# Side-chain changes in a minibinder for a RelE/ParE family toxin

Target, a type II toxin-antitoxin system RelE/ParE family toxin from Brevundimonas: MRQVRWSKEARDAQRDWLDHLEGIDPRLTDRALAENEALSLRAGAGPFRFRPSRWRGLREASLVRWRKIIVFQVLGDEVLIISFYDARQDLTGVQPVPESN

Starting design, an 84-residue minibinder: MEEYLRKMADFMKNNPDASADELIKEALDLVTEADMQGIPLEPVIEGLKELLKKELNEEEIKDFEKRLKVAFKLIPMFKRVENQ

The two are predicted to dock like this:
């Protein structure tokens, strides 16, 4: 199982989303967090079981209930989550920035 | 602890046009990094608040404090997935 890290950009996006949910109902925040953790751990356990993203060299996984997508890369013996976006979002011109080793 | 305050001061110096939201997000990320490294947080948070007060008003500082609550829900998850 690979360790899972979140980039600064992905952490910021996650906090923004959870800040929004917390303002609505803290129980939504708690559920979203639990599902996000479970998805992150699955990505660490079997990253190549997840589909390639639209961006070369990156993979993605869905939080279907929340219509959110995490974008990640395999970097040596870890999985780095580099982006977090809404599945309905127009990503024309968006370019996630992978870390180099 | 001083490393994180220096990082915040450098960010503010290097980004003079940063919005209140951008400054708060950087501070929240530094708290996250400090906690993941086991640094006692109270001095880091108080020091970050003092730096933020140079640019942010009282309402914006209260927003930082409010967003810390969500950050504290997230940090244990980041630690758990990293330590697997």
């Amino acid at each position: 199982m690979r360790q899972v890290r979140w980039s600064k950009e992905a952490r910021d996006a996650q906090r923004d989303w959870l800040d929004h949910l917390e303002g609505i109902d803290p129980r939504l925040t708690d559920r979203a967090l639990a599902e996000n953790e479970a998805l992150s751990l699955r990505a660490g356990a079997g990253p190549f079981r997840f589909r390639p993203s639209r961006w070369r060299g990156l993979r993605e996984a869905s939080l279907v209930r929340w219509r959110k997508i995490i974008v990640f890369q395999v970097l040596g013996d870890e999985v780095l989550i580099i982006s977090f976006y809404d599945a309905r979002q127009d990503l024309t011109g968006v370019q996630p920035v992978p870390e180099s080793n | 602890m001083e490393e994180y305050l220096r990082k915040m001061a450098d960010f503010m110096k290097n980004n003079p046009d940063a919005s209140a939201d951008e400054l708060i997000k950087e501070a929240l990320d530094l708290v996250t990094e400090a906690d993941m490294q086991g640094i006692p947080l109270e001095p880091v948070i108080e020091g970050l608040k003092e730096l933020l007060k140079k640019e942010l008003n009282e309402e914006e500082i209260k927003d930082f404090e409010k967003r810390l609550k969500v950050a504290f829900k997230l940090i244990p998850m980041f630690k758990r997935v990293e330590n697997q």

Binder helix 2 faces a charged helical surface formed by target K8, R11, D12, R15 and D16. Binder helix 4 runs from target D19 and E22, past L18, L33 and W6, to the strand containing V4. All structures and outcomes here come from computation rather than measurement, and real binding may differ.

## Step 1: V81L

Binder V81, in helix 4, rests against target V4 and L41 and shares a backbone hydrogen bond with V4. What does leucine do here?

Prediction: The change is neutral, and valine stays. Leucine keeps these contacts and reaches target S40, but binder M77 loses target W6 and binder E82 loses its backbone bond to V4. Gains and losses may cancel.

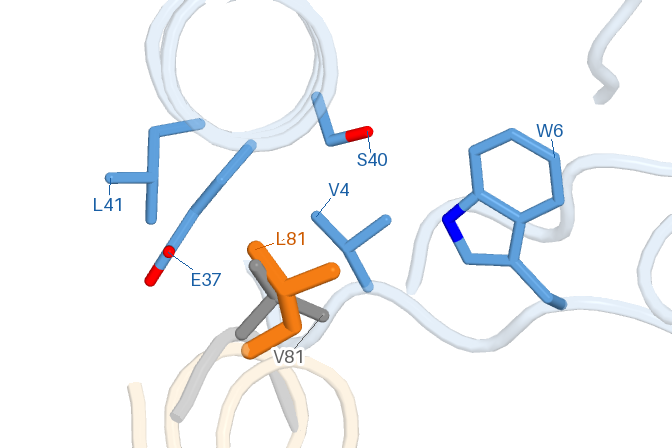
V81L, with the old side chain gray, the new one orange, and target V4, W6, E37, S40 and L41 blue. These views use one predicted model apiece and draw its polar contacts as dashes; the text follows the consensus of the predictions, so the two can differ.

## Step 2: D29Q

Binder D29, in helix 2, touches target K8 and forms salt bridges with R11 and R15, but lies near the negative D12. How does uncharged glutamine compare?

Prediction: The calculation has no clear preference, so aspartate remains. Glutamine retains only the K8 contact. Relief from repulsion plausibly offsets the lost salt bridges.

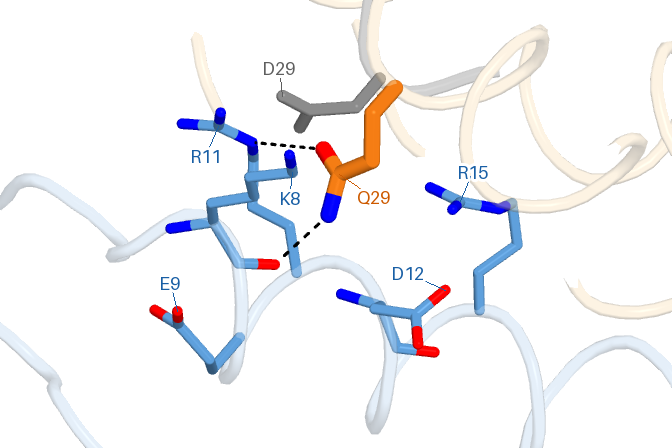
D29Q beside target K8, R11, D12 and R15.

## Step 3: Q84M

The binder's terminal Q84 lies against target M1 and L41. Does nonpolar methionine make a difference?

Prediction: It is expected neither to help nor to hurt, and is not kept. Methionine touches the same residues, perhaps too loosely at a chain end for hydrophobicity to matter.

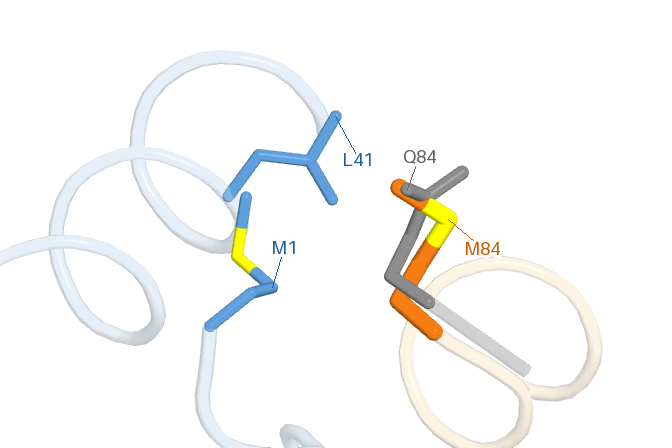
Q84M with target M1 and L41.

## Step 4: V70M

Binder V70, in helix 4, nestles among target L18, D19 and E22. What happens with the longer methionine?

Prediction: The change is strongly deleterious, and valine stays. The complex cannot be modelled with confidence, so the new contacts are unknown. The space may accommodate only a compact side chain.

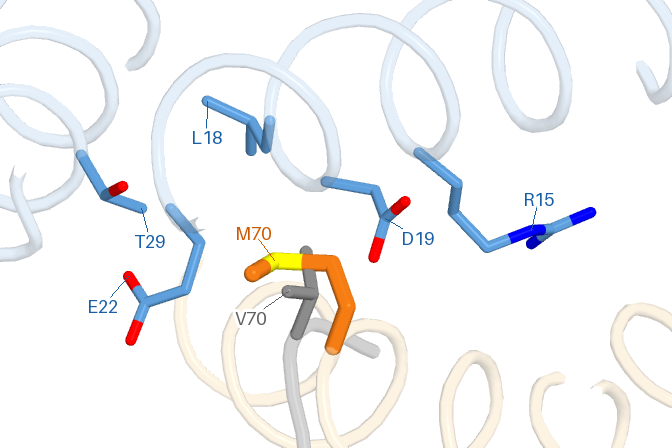
V70M near target L18, D19 and E22.

## Step 5: F78Y

Binder F78, in helix 4, sets its ring against target W6 and R11. What follows from adding a hydroxyl?

Prediction: The effect is positive, and F78Y enters the working design. Tyrosine preserves the packing and adds a hydrogen bond to target Q14, the likely source of the gain.

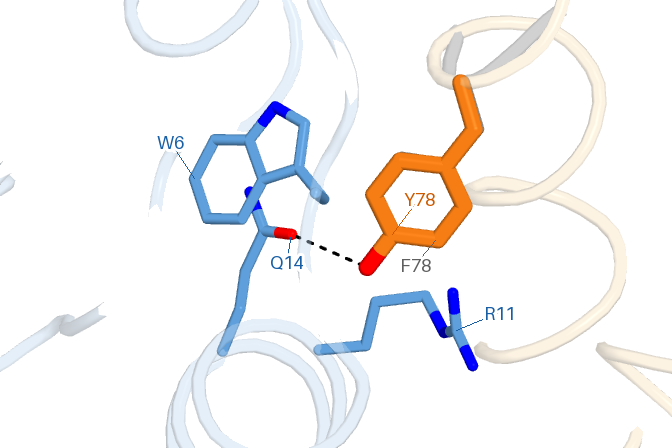
F78Y with target W6, R11 and Q14.

## Step 6: Y78R

Binder Y78 now contacts target W6, R11 and Q14. How does arginine fare in its place?

Prediction: The two are about level, and tyrosine remains. Arginine keeps the packing and the Q14 hydrogen bond, suggesting that these matter more than an aromatic ring. It also bonds to the R11 backbone, but like charges come close and binder E26 loses its salt bridge with target K8.

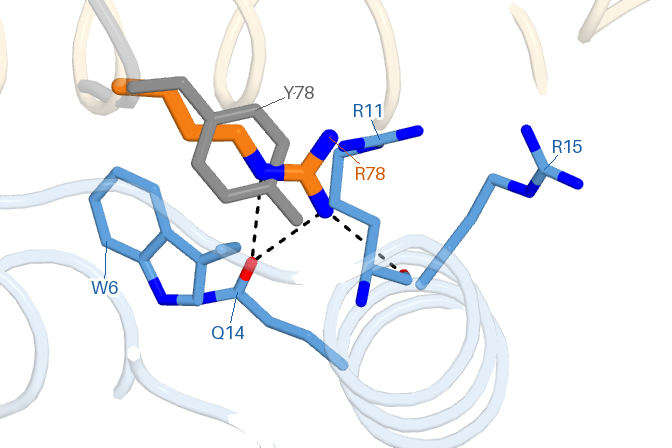
Y78R among target W6, R11, Q14 and R15.

## Step 7: L28M

Binder L28, in helix 2, leans on target R15. What is the effect of unbranched methionine?

Prediction: It is expected to hurt, so leucine stays. Methionine still touches R15, while binder D29 gains a salt bridge to it and binder K25 loses packing against target D16. Leucine's less flexible, branched shape may fit better.

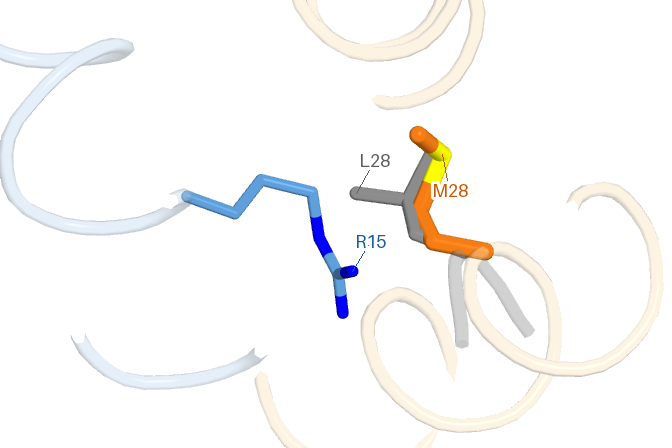
L28M beside target R15.

## Step 8: R67W

Binder R67, in helix 4, lies along target D19 and forms a salt bridge with it. How does tryptophan compare?

Prediction: It is far inferior by the score and is dropped. Tryptophan touches and hydrogen-bonds to D19 but cannot pair with its charge. Binder K25 and E33 also lose contacts, so the bulky ring may disturb the seating of helix 2.

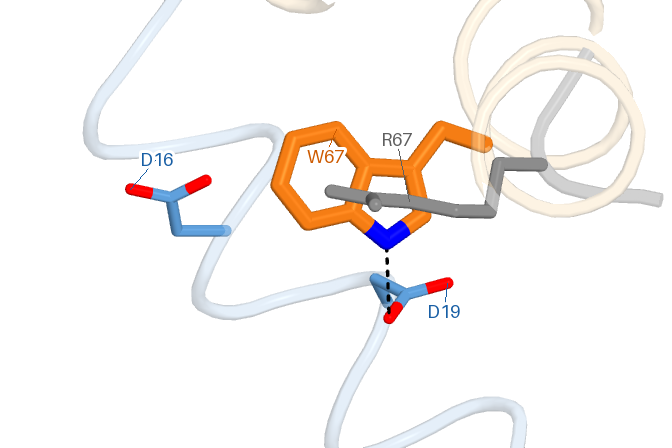
R67W with target D16 and D19.

## Step 9: E26D

Binder E26, in helix 2, pairs with target K8. Does shortening the acid matter?

Prediction: The change is neutral, and glutamate is retained. Aspartate makes the same salt bridge, probably because the flexible lysine can adjust.

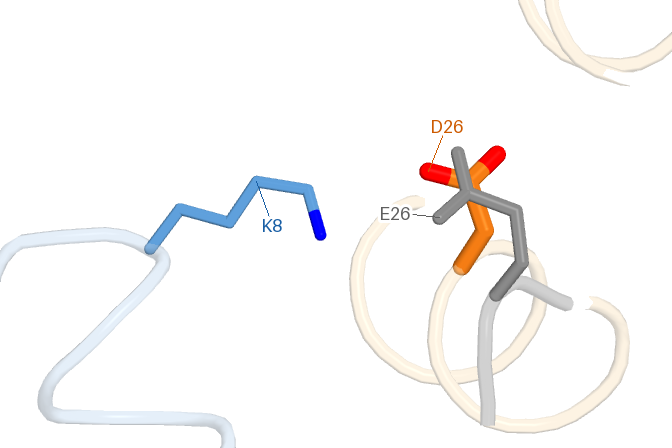
E26D beside target K8.

## Step 10: L28E

Binder L28 offers target R15 a nonpolar surface. What if it becomes a negatively charged glutamate?

Prediction: The calculation disfavors this, and leucine again stays. Glutamate keeps the contact and adds a salt bridge to R15, but binder K25 loses contacts with target R15 and D16, and binder E26 its bridge to K8. The new pair apparently fails to repay the disruption.

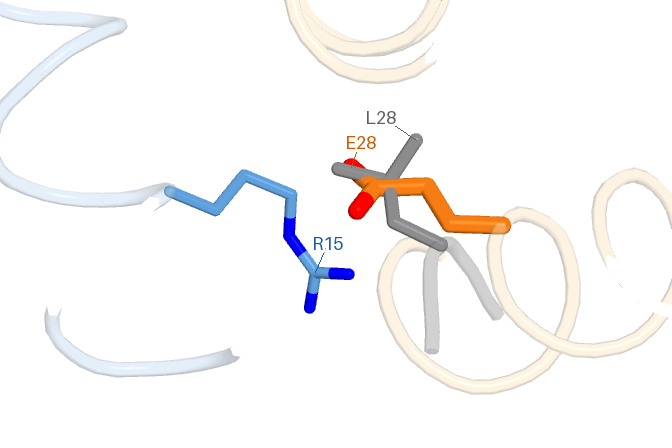
L28E beside target R15.

## Step 11: V81L

With Y78 present, binder V81 touches target V4, S40 and L41. What does leucine do in this setting?

Prediction: Here it is beneficial, and V81L joins the working design. Leucine has the same partners and backbone bond as valine. Elsewhere, binder R67, K69 and M77 gain contacts with target D16, E22 and N36 respectively, while binder K25, D29 and E82 lose some. The contrast with step 1 suggests a dependence on Y78, though the contacts reveal no clear mechanism.

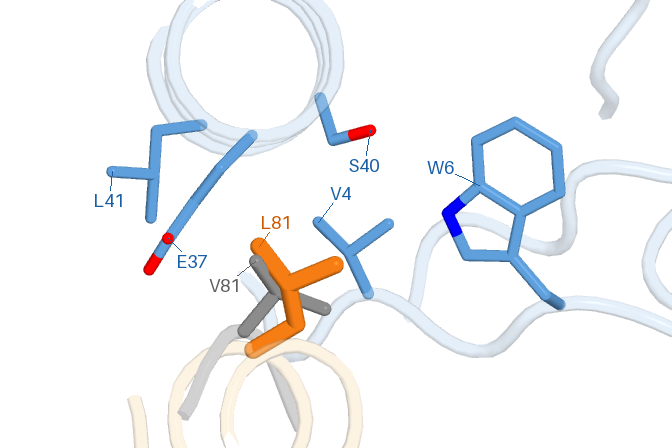
V81L near target V4, S40 and L41.

## Step 12: D35G

Binder D35, in helix 2, has no lasting contact with the target. What comes of removing its side chain?

Prediction: The change is favored by the calculation and carried forward. Glycine has no steady partner either, and binder L74 and M77 lose touch with target Q14 and N36. The contacts do not explain the gain, and glycine usually destabilizes helices.

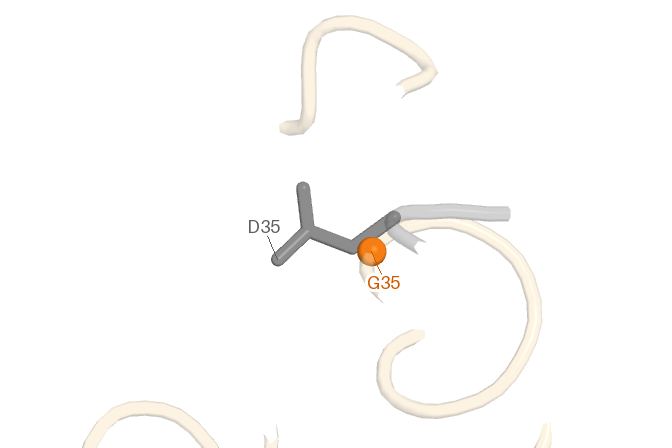
D35G, with no target residue near enough to show.

## Step 13: A71Q

Binder A71, in helix 4, only grazes target R15. How does a longer, polar glutamine fare?

Prediction: The effect is negative, so alanine stays. Glutamine hydrogen-bonds to R15, and binder D29 gains salt bridges with target K8 and R15. However, binder D29 and E33 both lose their bridges to target R11, which may outweigh the additions.

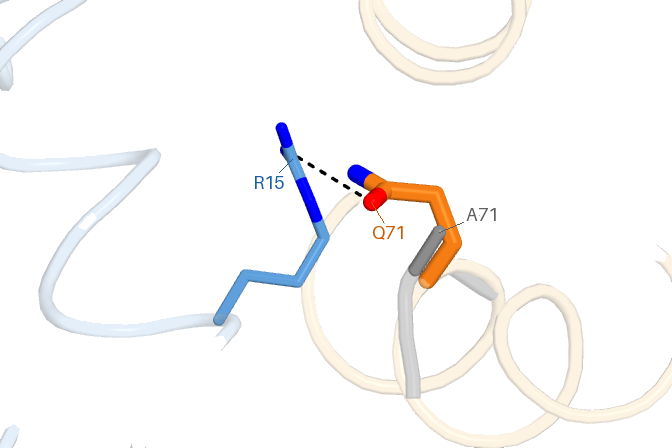
A71Q beside target R15.

## Step 14: E82M

Binder E82, at the end of helix 4, touches target R5 and bonds through its backbone to target Q3. What does methionine change?

Prediction: The result is about the same, and glutamate remains. The R5 contact disappears while the backbone bond survives, suggesting that this side chain contributes little.

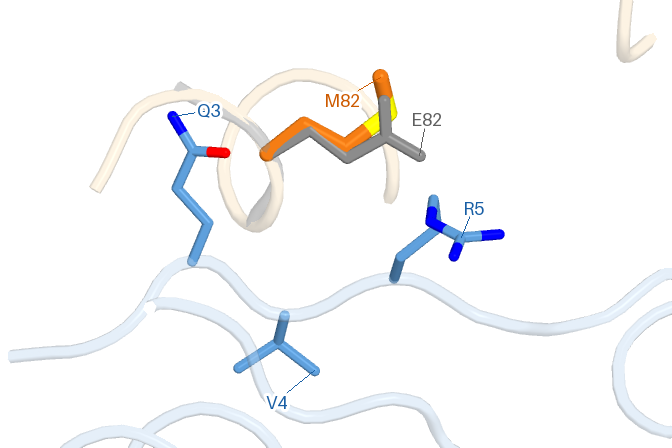
E82M along target Q3, V4 and R5.

## Step 15: D29S

Binder D29 currently touches target K8 and pairs with R11, still close to the like charge of D12. What is the effect of a small serine?

Prediction: Serine is superior by the score and is adopted. It gives up aspartate's contacts and hydrogen-bonds to D12, while binder M36 settles against target R11. Glutamine also removed the charge, in an earlier background, yet was neutral, so the new bond or smaller size probably matters.

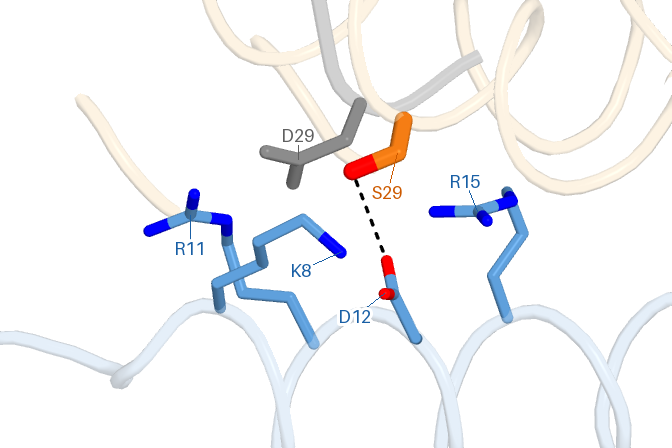
D29S among target K8, R11, D12 and R15.

## Step 16: K69H

Binder K69, in helix 4, lies against target E22 in a salt bridge. How does histidine compare?

Prediction: There is no appreciable effect, and lysine stays. Histidine makes no consistent target contact. The bridge may be dispensable because binder K73 also pairs with E22.

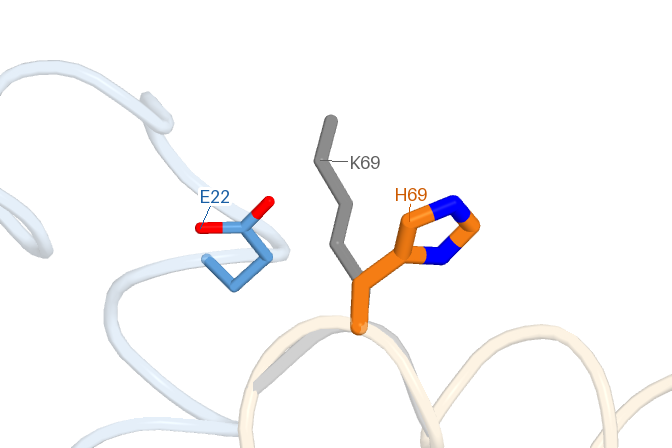
K69H near target E22.

## Step 17: M77I

Binder M77, in helix 4, covers target L33 and E37. What happens with branched isoleucine?

Prediction: The change is neutral and is not kept. Isoleucine covers the same residues, and binder K73 gains contact with L33. Either nonpolar shape seems adequate.

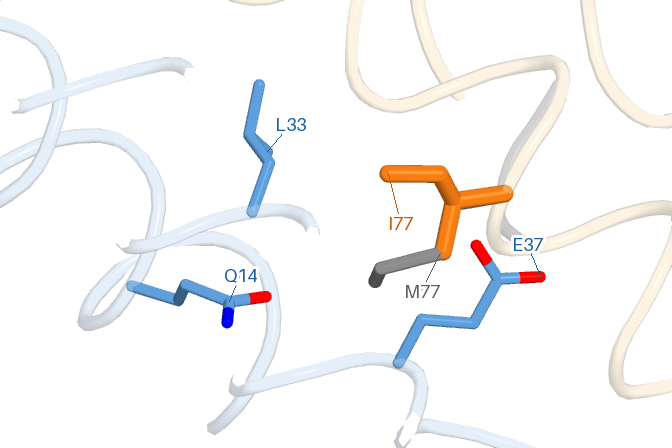
M77I with target Q14, L33 and E37.

## The resulting design

The best design overall carries D29S/D35G/F78Y/V81L. It is predicted to be far superior to the start, and its interface is modelled with confidence.

Final sequence: MEEYLRKMADFMKNNPDASADELIKEALSLVTEAGMQGIPLEPVIEGLKELLKKELNEEEIKDFEKRLKVAFKLIPMYKRLENQ

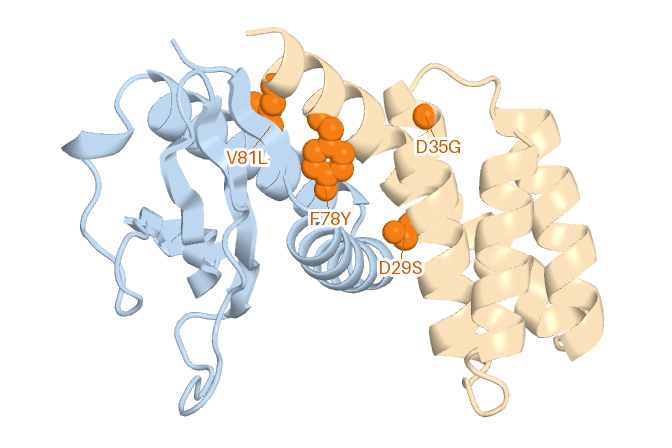
The final complex, with the target pale blue, the binder pale orange and side chains that differ from the start as orange spheres.

## What this target wants from a binder

The predictions favor a largely nonpolar face on binder helix 4: compact V70, L74, methionine or isoleucine at 77, and leucine at 81 once Y78 is present. Position 78 does best with a side chain that both lies against target W6 and R11 and hydrogen-bonds to Q14. Around this face, binder R67, K73 and R80 meet the target's acids, while the backbone at 81 and 82 engages its strand.

On helix 2, the predictions favor leucine at 28 and a small hydrogen-bonding residue at 29, opposite target D12, with acids retained at 26 and 33 for target K8 and R11. Glycine at 35 is also favored, for unclear reasons. Binder positions 69, 82 and 84 tolerate the replacements tried.

The calculations argue most strongly against methionine at 70 and tryptophan at 67. They also discourage methionine at 28, and reaching for target R15 with glutamate at 28 or glutamine at 71, where a new polar bond comes with the loss of neighboring ones.